Biochemist: The target is TsaE, a tRNA threonylcarbamoyladenosine biosynthesis protein from a Vulcanimicrobiota bacterium.

Its sequence is: MECDLGHLTLSLPDADATRALGARLAAACPPGTLILLRGPLGAGKTTLVEGVVHALGAGHAASPTFVIAREYAGGSMPVSHLDLYRLEDPREVEDLDLGAYLRADGITLVEWPDRAPGEWPADRIEVELSIDGHGRKADVTIFGALAPIVAIDHVAAS

The starting 64-residue minibinder is: SRKYRAPLSARERARIFMLLILLDPEDGRELVRIAREENLTFDELVEVARERGIEVDLSKVPPR

This is the structural model for those sequences.
């Protein structure tokens, strides 16, 4: 069984709190971070992604694969947002090169990651959002080695 | 100025990450900048935060 390096439980009383968690993740995550987002429909996965994108100052970029992936650029670092909700047939996974969407230079967020089992590297953050009364609860778990904080943005070498 | 130090372990980096996601994003970005420049440990980063008047709730961060 895979061992984590740490776990936090956070209370999210409303959607603004979910967006704020996104903003905190954006501030704390180095380039190369993969975030897997779990939880039922309506738990706030997309709201959290919006918080990340907004905090980084990124805007959407043209992408030929709008069905499962949305790319954001122009901010502090790029963001790839994959939503695998509609990925029902395991053979469709073989036709997709999901590894191509994993960013070394920014953050990759994946909704419904269990639709593509076995596709995700060991070094990752998992966020499970759950309904908790009138709000939500976020369980944040760190697996494997996060990239060093000092690995962000070099102005040297092109 | 940068100090000569051993690289932080994956567990230490995870503890720092957990601290940072408990902070307001502006405070988190400020501490990331300082931690990068000084190669700070978790305990040193907490000390810096307190010196800067940044409130830190350590009860939610797992121990070493």
């Amino acid at each position: 069984m895979e061992c984590d390096l740490g776990h936090l439980t956070l209370s999210l009383p409303d959607a603004d709190a979910t967006r704020a968690l996104g903003a905190r993740l954006a501030a704390a995550c180095p380039p190369g971070t993969l975030i897997l987002l779990r939880g039922p429909l309506g738990a706030g996965k997309t709201t959290l992604v919006e918080g990340v994108v907004h905090a980084l100052g990124a805007g959407h970029a043209a992408s030929p694969t709008f069905v499962i992936a949305r790319e954001y650029a122009g901010g502090s670092m790029p963001v790839s947002h994959l939503d695998l909700y509609r990925l029902e047939d395991p053979r469709e996974v073989e036709d997709l090169d999901l590894g191509a969407y994993l960013r070394a230079d920014g953050i990759t967020l994946v909704e419904w990651p269990d639709r593509a089992p076995g596709e995700w590297p060991a070094d990752r953050i998992e966020v499970e959002l759950s309904i908790d009364g009138h709000g939500r609860k976020a369980d944040v778990t760190i697996f494997g080695a996060l990239a060093p904080i000092v690995a962000i943005d070099h102005v040297a070498a092109s | 100025s940068r100090k000569y130090r051993a690289p932080l372990s994956a567990r230490e980096r995870a503890r720092i990450f957990m601290l940072l996601i408990l902070l307001d994003p502006e405070d988190g970005r400020e501490l990331v900048r300082i931690a990068r420049e000084e190669n700070l440990t978790f305990d040193e980063l907490v000390e810096v935060a307190r010196e800067r008047g940044i409130e830190v709730d350590l009860s939610k961060v797992p121990p070493r």

What is the site like?

Structural biologist: It is a largely hydrophobic surface where a helix meets strands and loops. From binder helix 1, F17 rests against target A28, C29, I125 and I142, and I21 against target L8, R24, L25 and V140. Binder helix 2 meets the target helix. All structures and outcomes here come from prediction, not measurement.

Biochemist: What does L22→A do, in helix 1?

Structural biologist: It is predicted to destabilize the complex greatly. Leucine only grazes target L10 and R24, and alanine still grazes R24, so the contacts hardly explain the loss.

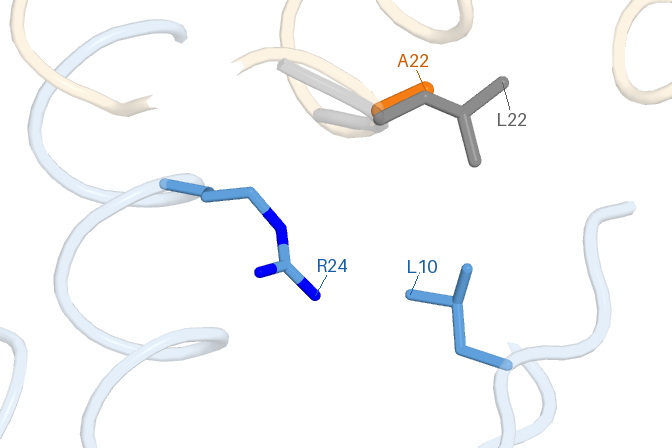
L22→A beside target L10 and R24, with the old side chain gray, the new one orange and target residues blue. The close-ups each come from a single predicted structure, whose polar contacts are dashed; a bond that most other predictions lack is treated as absent in the text.

Biochemist: And P7→F/L23→V/V32→A?

Structural biologist: The modelled interface deteriorates sharply. Originally, loop residue P7 has no stable contact, L23 brushes target R24, and V32 in helix 2 brushes target A27 and I149. The variant cannot be placed reliably, leaving the cause unclear.

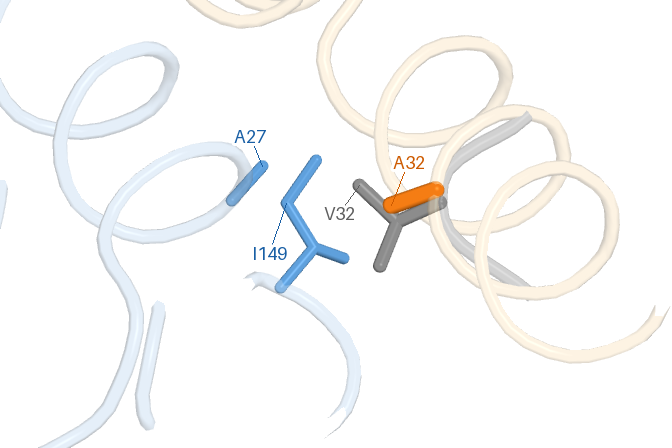
V32→A, superimposed on the earlier pose, with target A27 and I149.

Biochemist: What about G28→A, in helix 2?

Structural biologist: It is predicted to be advantageous and becomes the baseline. Glycine has no lasting contact, whereas alanine lightly touches target A27, and binder F17 gains target L25. Alanine favors helices more than glycine does, so it may steady helix 2.

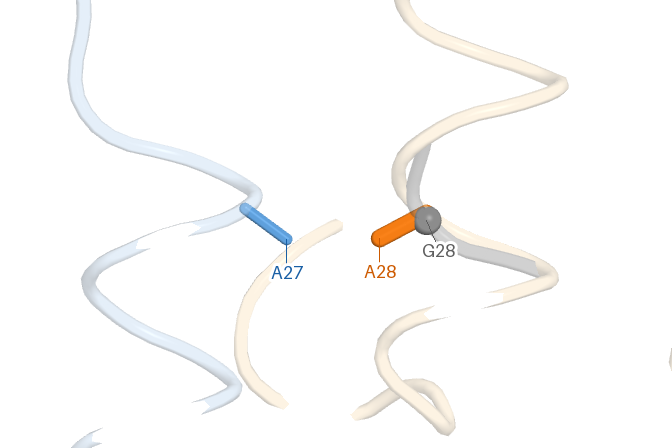
G28→A beside target A27.

Biochemist: How does I21→W/P25→F compare with that baseline?

Structural biologist: It is predicted to be severely damaging. I21 nestles against target L8, R24 and L25, and P25 against target A23 and R24. No dependable pose remains, perhaps because one or both aromatic rings lack room.

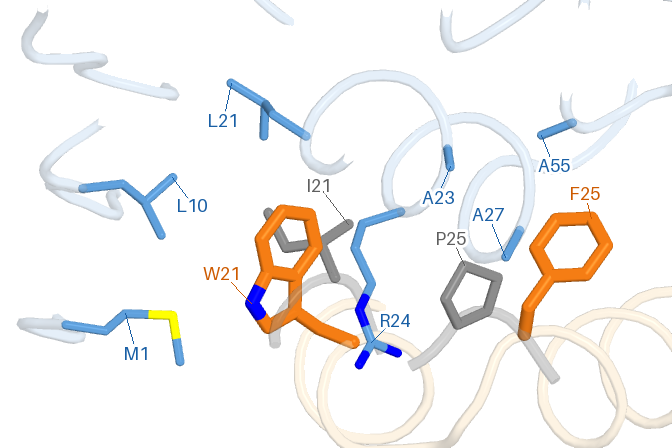
I21→W/P25→F with target residues including L10, A23, R24 and A27.

Biochemist: And P7→F/M18→Y?

Structural biologist: The pair is predicted to be tolerated, about level with the baseline, which stays. In helix 1, Y18 keeps methionine's packing against target G6, L8 and I142, adds H7 and V140, and hydrogen-bonds to the G6 and I142 backbones. Binder F7 skims target I152, while F17 loses target L146. The added contacts bring no net gain.

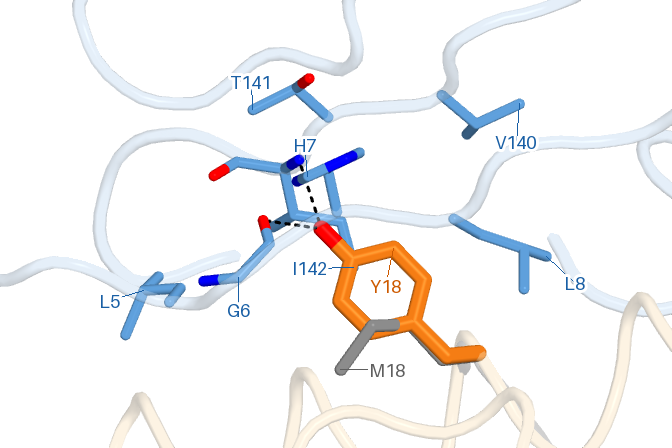
M18→Y with target L5 to L8 and V140 to I142.

Biochemist: What happens with F17→Y?

Structural biologist: This too is predicted to be tolerated, without replacing the baseline. Tyrosine hydrogen-bonds to the target A147 backbone and reaches P30 and I149, but gives up L25, A28 and I125. The new polar contact may merely offset lost hydrophobic packing.

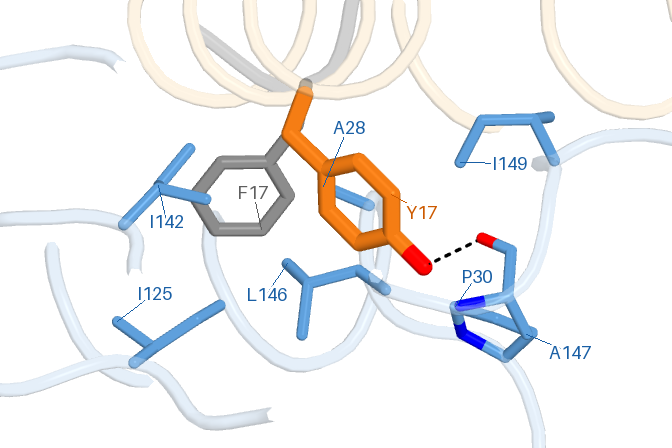
F17→Y with target residues including A28, P30, I125 and A147.

Biochemist: And the step M18→Y/P25→D/P62→F?

Structural biologist: It is predicted to destabilize the complex strongly. Y18 forms its two hydrogen bonds again, but the pose shifts. D25 only skims target R24, losing proline's packing on A23 and R24, and loop position 62 stays peripheral. Since Y18 is tolerated in the earlier pair, suspicion falls on the other mutations.

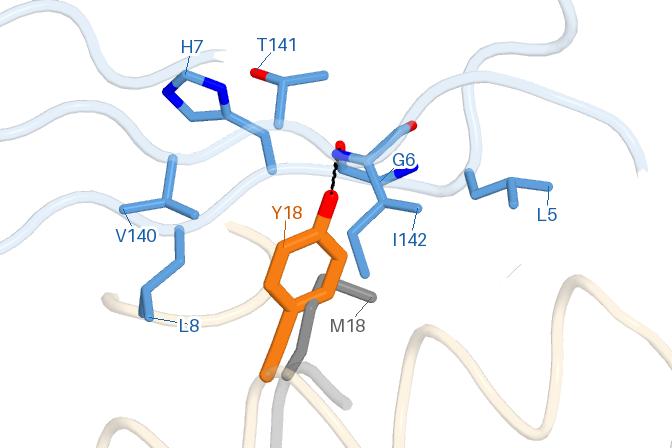
M18→Y with target residues including G6, H7, L8 and I142.

Biochemist: What about A14→E/L20→S/L22→D, all in helix 1?

Structural biologist: The modelled interface deteriorates badly, with no trustworthy pose. In the baseline, A14 lies against target L5 and I142, L20 covers target A28, and L22 sits at the edge. Polar and charged replacements probably suit this greasy surface poorly.

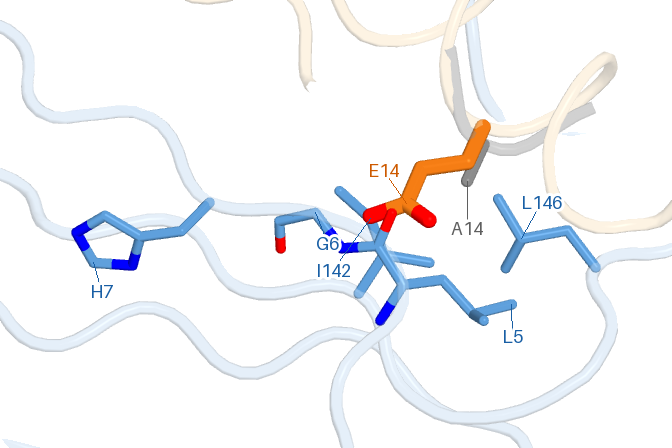
A14→E, overlaid on the earlier pose, near target L5, I142 and L146.

Biochemist: What does P7→F/L23→V/V32→A do on the baseline carrying G28→A?

Structural biologist: Here it is predicted to stabilize the complex, and all three are kept. The V23 backbone hydrogen-bonds to target R24, A32 trades valine's packing on target I149 for a light touch on A27, and F7 has no stable contact. Binder F17 gains target V140, and P25 gains target A20. The reversal suggests that the set depends on alanine at binder position 28.

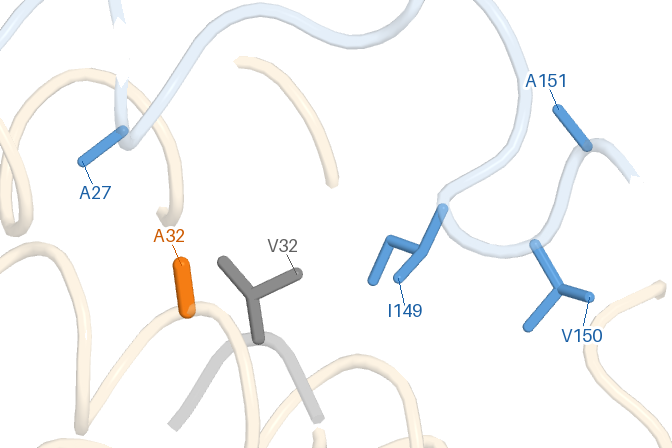
V32→A with target A27, I149, V150 and A151.

Biochemist: And V23→H, in the loop between the helices?

Structural biologist: That is predicted to be highly damaging. Valine's backbone bonds to target R24, while the histidine variant has no reliable placement. The side chain may influence the loop's shape, though the contacts do not establish that.

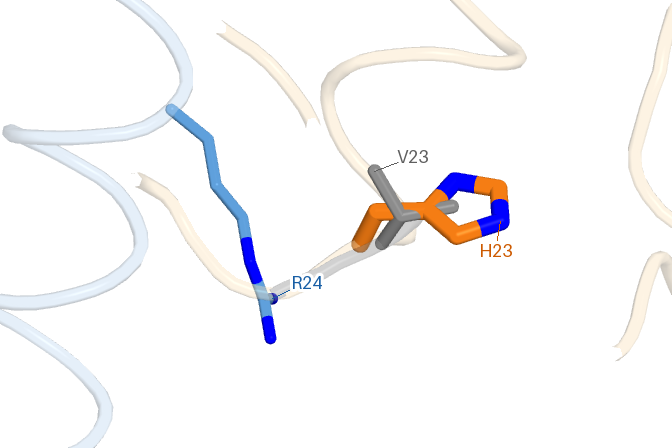
V23→H, superimposed on the earlier pose, beside target R24.

Biochemist: How about S1→W/R29→M/R36→I?

Structural biologist: The modelled interface deteriorates. W1 newly covers target A28 through P31, and M29 sits more firmly on target A27. However, I36 loses arginine's packing against target I149, and binder R13 loses its hydrogen bond to the target L146 backbone. Those losses may outweigh the gains.

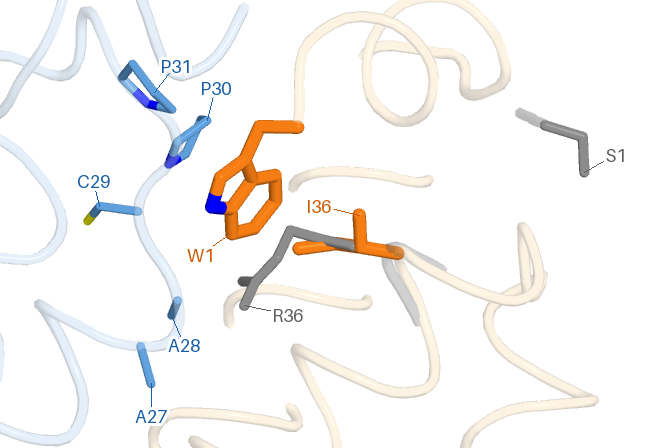
S1→W/R36→I with target A27 to P31, the old binder overlaid on the new pose.

Biochemist: And R13→Q/L20→Q?

Structural biologist: The pair is predicted to destabilize the complex greatly, and no pose is dependable. Glutamine may be too short for arginine's bond to target L146, or too polar to replace leucine against target A28.

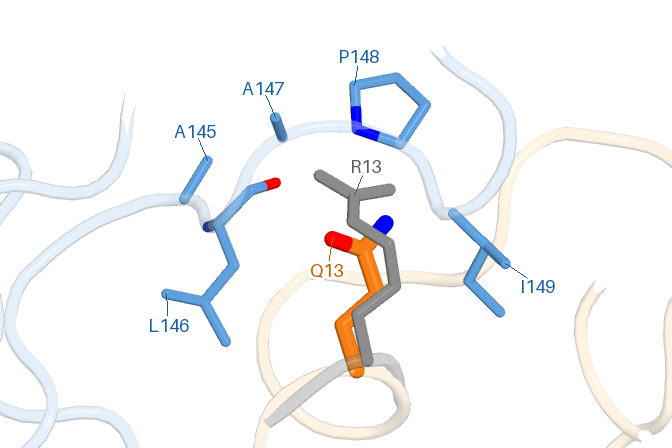
R13→Q, overlaid on the earlier pose, with target A145 to I149.

Biochemist: What comes of M18→Y/A32→S?

Structural biologist: The modelled interface improves, giving a new baseline. Y18 adds hydrogen bonds to the target G6 and I142 backbones. S32 packs against target A27, which alanine only brushes, and bonds to its backbone. Hydroxyls suit exposed backbone groups, but this step isolates neither mutation.

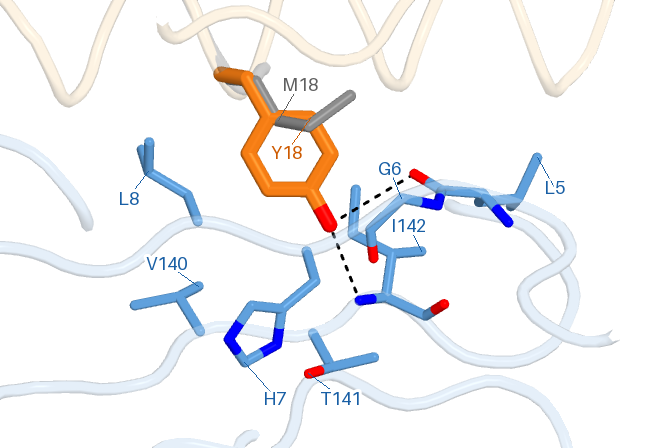
M18→Y among target residues including G6, H7, L8 and I142.

Biochemist: And V23→W/P25→Y/R36→Y?

Structural biologist: Together they are predicted to be very damaging. W23 keeps the backbone bond to target R24, and Y36 still meets target I149. Y25 leaves target A20 for A27 and a hydrogen bond to A55. Binder F17 loses target V140, but the contacts do not readily explain so large a drop.

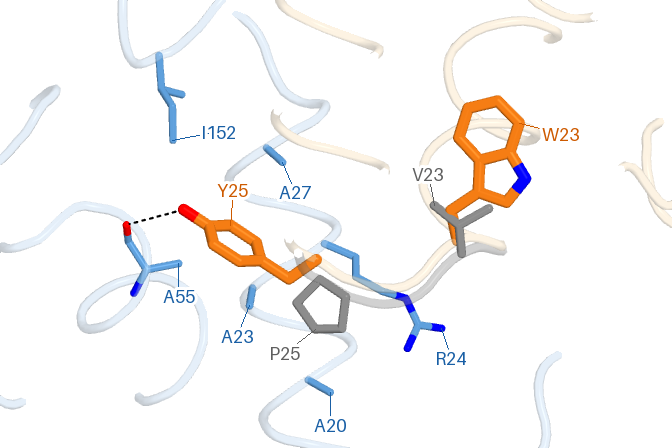
V23→W/P25→Y with target residues including A20, R24, A27 and A55.

Biochemist: What about A14→V/F17→Y/P62→H?

Structural biologist: This step is predicted to destabilize the complex. V14 adds target I142, and H62 pairs backbone to backbone with target H7. But the pose shifts, Y17 packs only against target P30 and L146, and binder I21 loses target R24 and V140. Gains at the rim seem not to repay a thinner core.

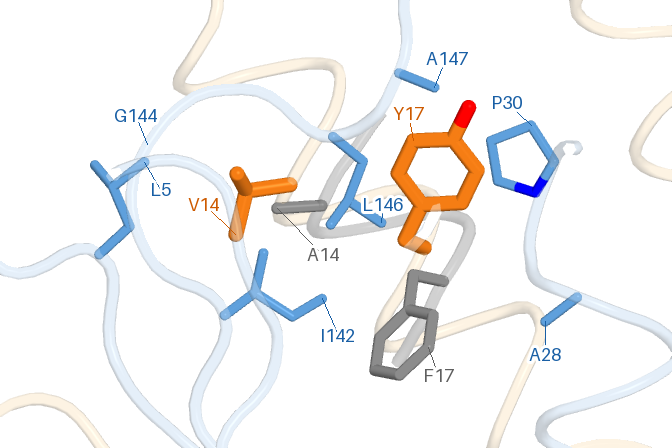
A14→V/F17→Y with target residues including L5, P30, I142 and L146.

Biochemist: And L20→W/I21→K?

Structural biologist: The modelled interface deteriorates steeply, leaving no credible pose. Lysine would bring a charge to where isoleucine meets target L8, L25 and V140, next to the positive R24. Tryptophan adds bulk over target A28, so either could contribute.

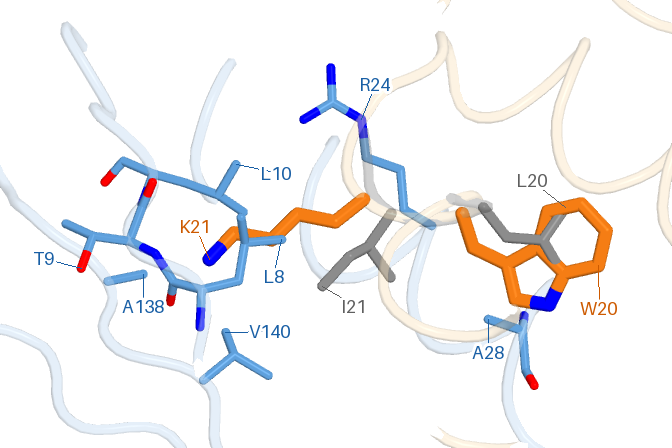
L20→W/I21→K, superimposed on the earlier pose, near target L8, R24, A28 and V140.

Biochemist: What does L20→W do alone?

Structural biologist: It is predicted to be severely damaging. Leucine's contact with target A28 disappears, and tryptophan finds no stable partner. The pose shifts, costing binder R13 its bond to target L146, and F17 its packing on target L25 and V140. The ring is probably too large.

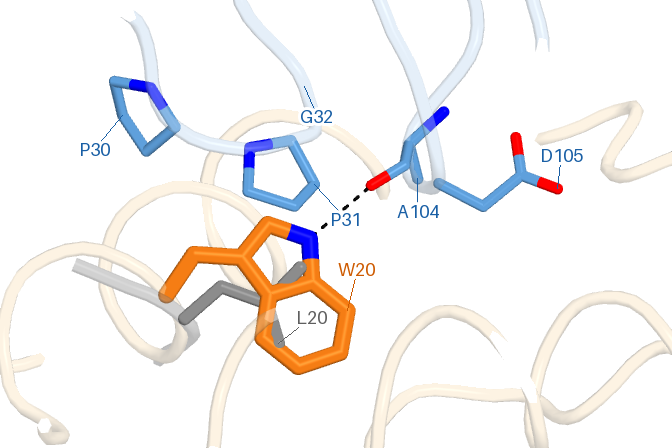
L20→W with target P30, P31, G32, A104 and D105, the old binder overlaid on the new pose.

Biochemist: And I21→A?

Structural biologist: It is predicted to destabilize the complex greatly, and the binder cannot be placed with confidence. A methyl group presumably cannot fill isoleucine's space among target L8, R24, L25 and V140.

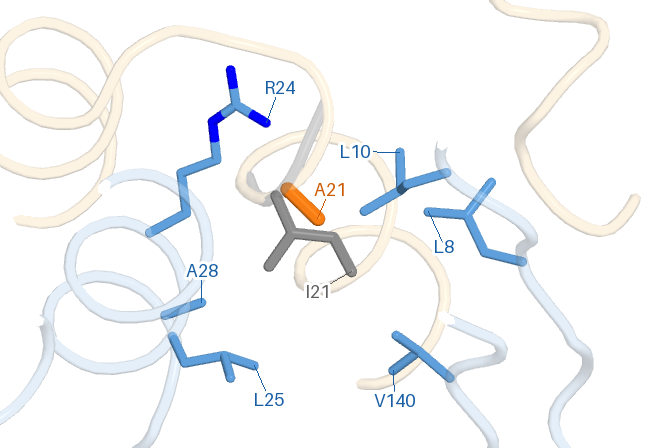
I21→A, overlaid on the earlier pose, near target L8, R24, L25 and V140.

Biochemist: Which design comes out best overall?

Structural biologist: The one carrying P7→F/M18→Y/L23→V/G28→A/V32→S relative to the start. Its modelled interface is confident and much improved.

Its sequence is: SRKYRAFLSARERARIFYLLILVDPEDARELSRIAREENLTFDELVEVARERGIEVDLSKVPPR

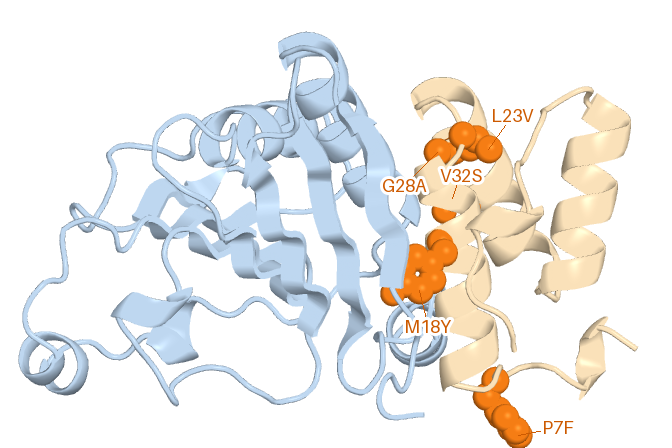
The final complex, with the target pale blue, the binder pale orange and side chains that differ from the start as orange spheres.

Biochemist: So what does this target want from a binder?

Structural biologist: The predictions favor a hydrophobic core on binder helix 1: an aromatic ring at 17, isoleucine at 21, and leucines at 20 and 22. Around it, they favor hydrogen bonds to the target backbone, from R13 to target L146, Y18 to target G6 and I142, and S32 to target A27, though none is isolated by a single mutation. In the loop and helix 2, they favor compact residues: valine at 23, alanine at 28 and probably proline at 25.

They disfavor shrinking 21 or 22, tryptophan at 20, histidine at 23, and combinations that put polar or charged groups on the hydrophobic face. Extra contacts at the rim appear to be a poor trade when the packing of F17 and I21 suffers.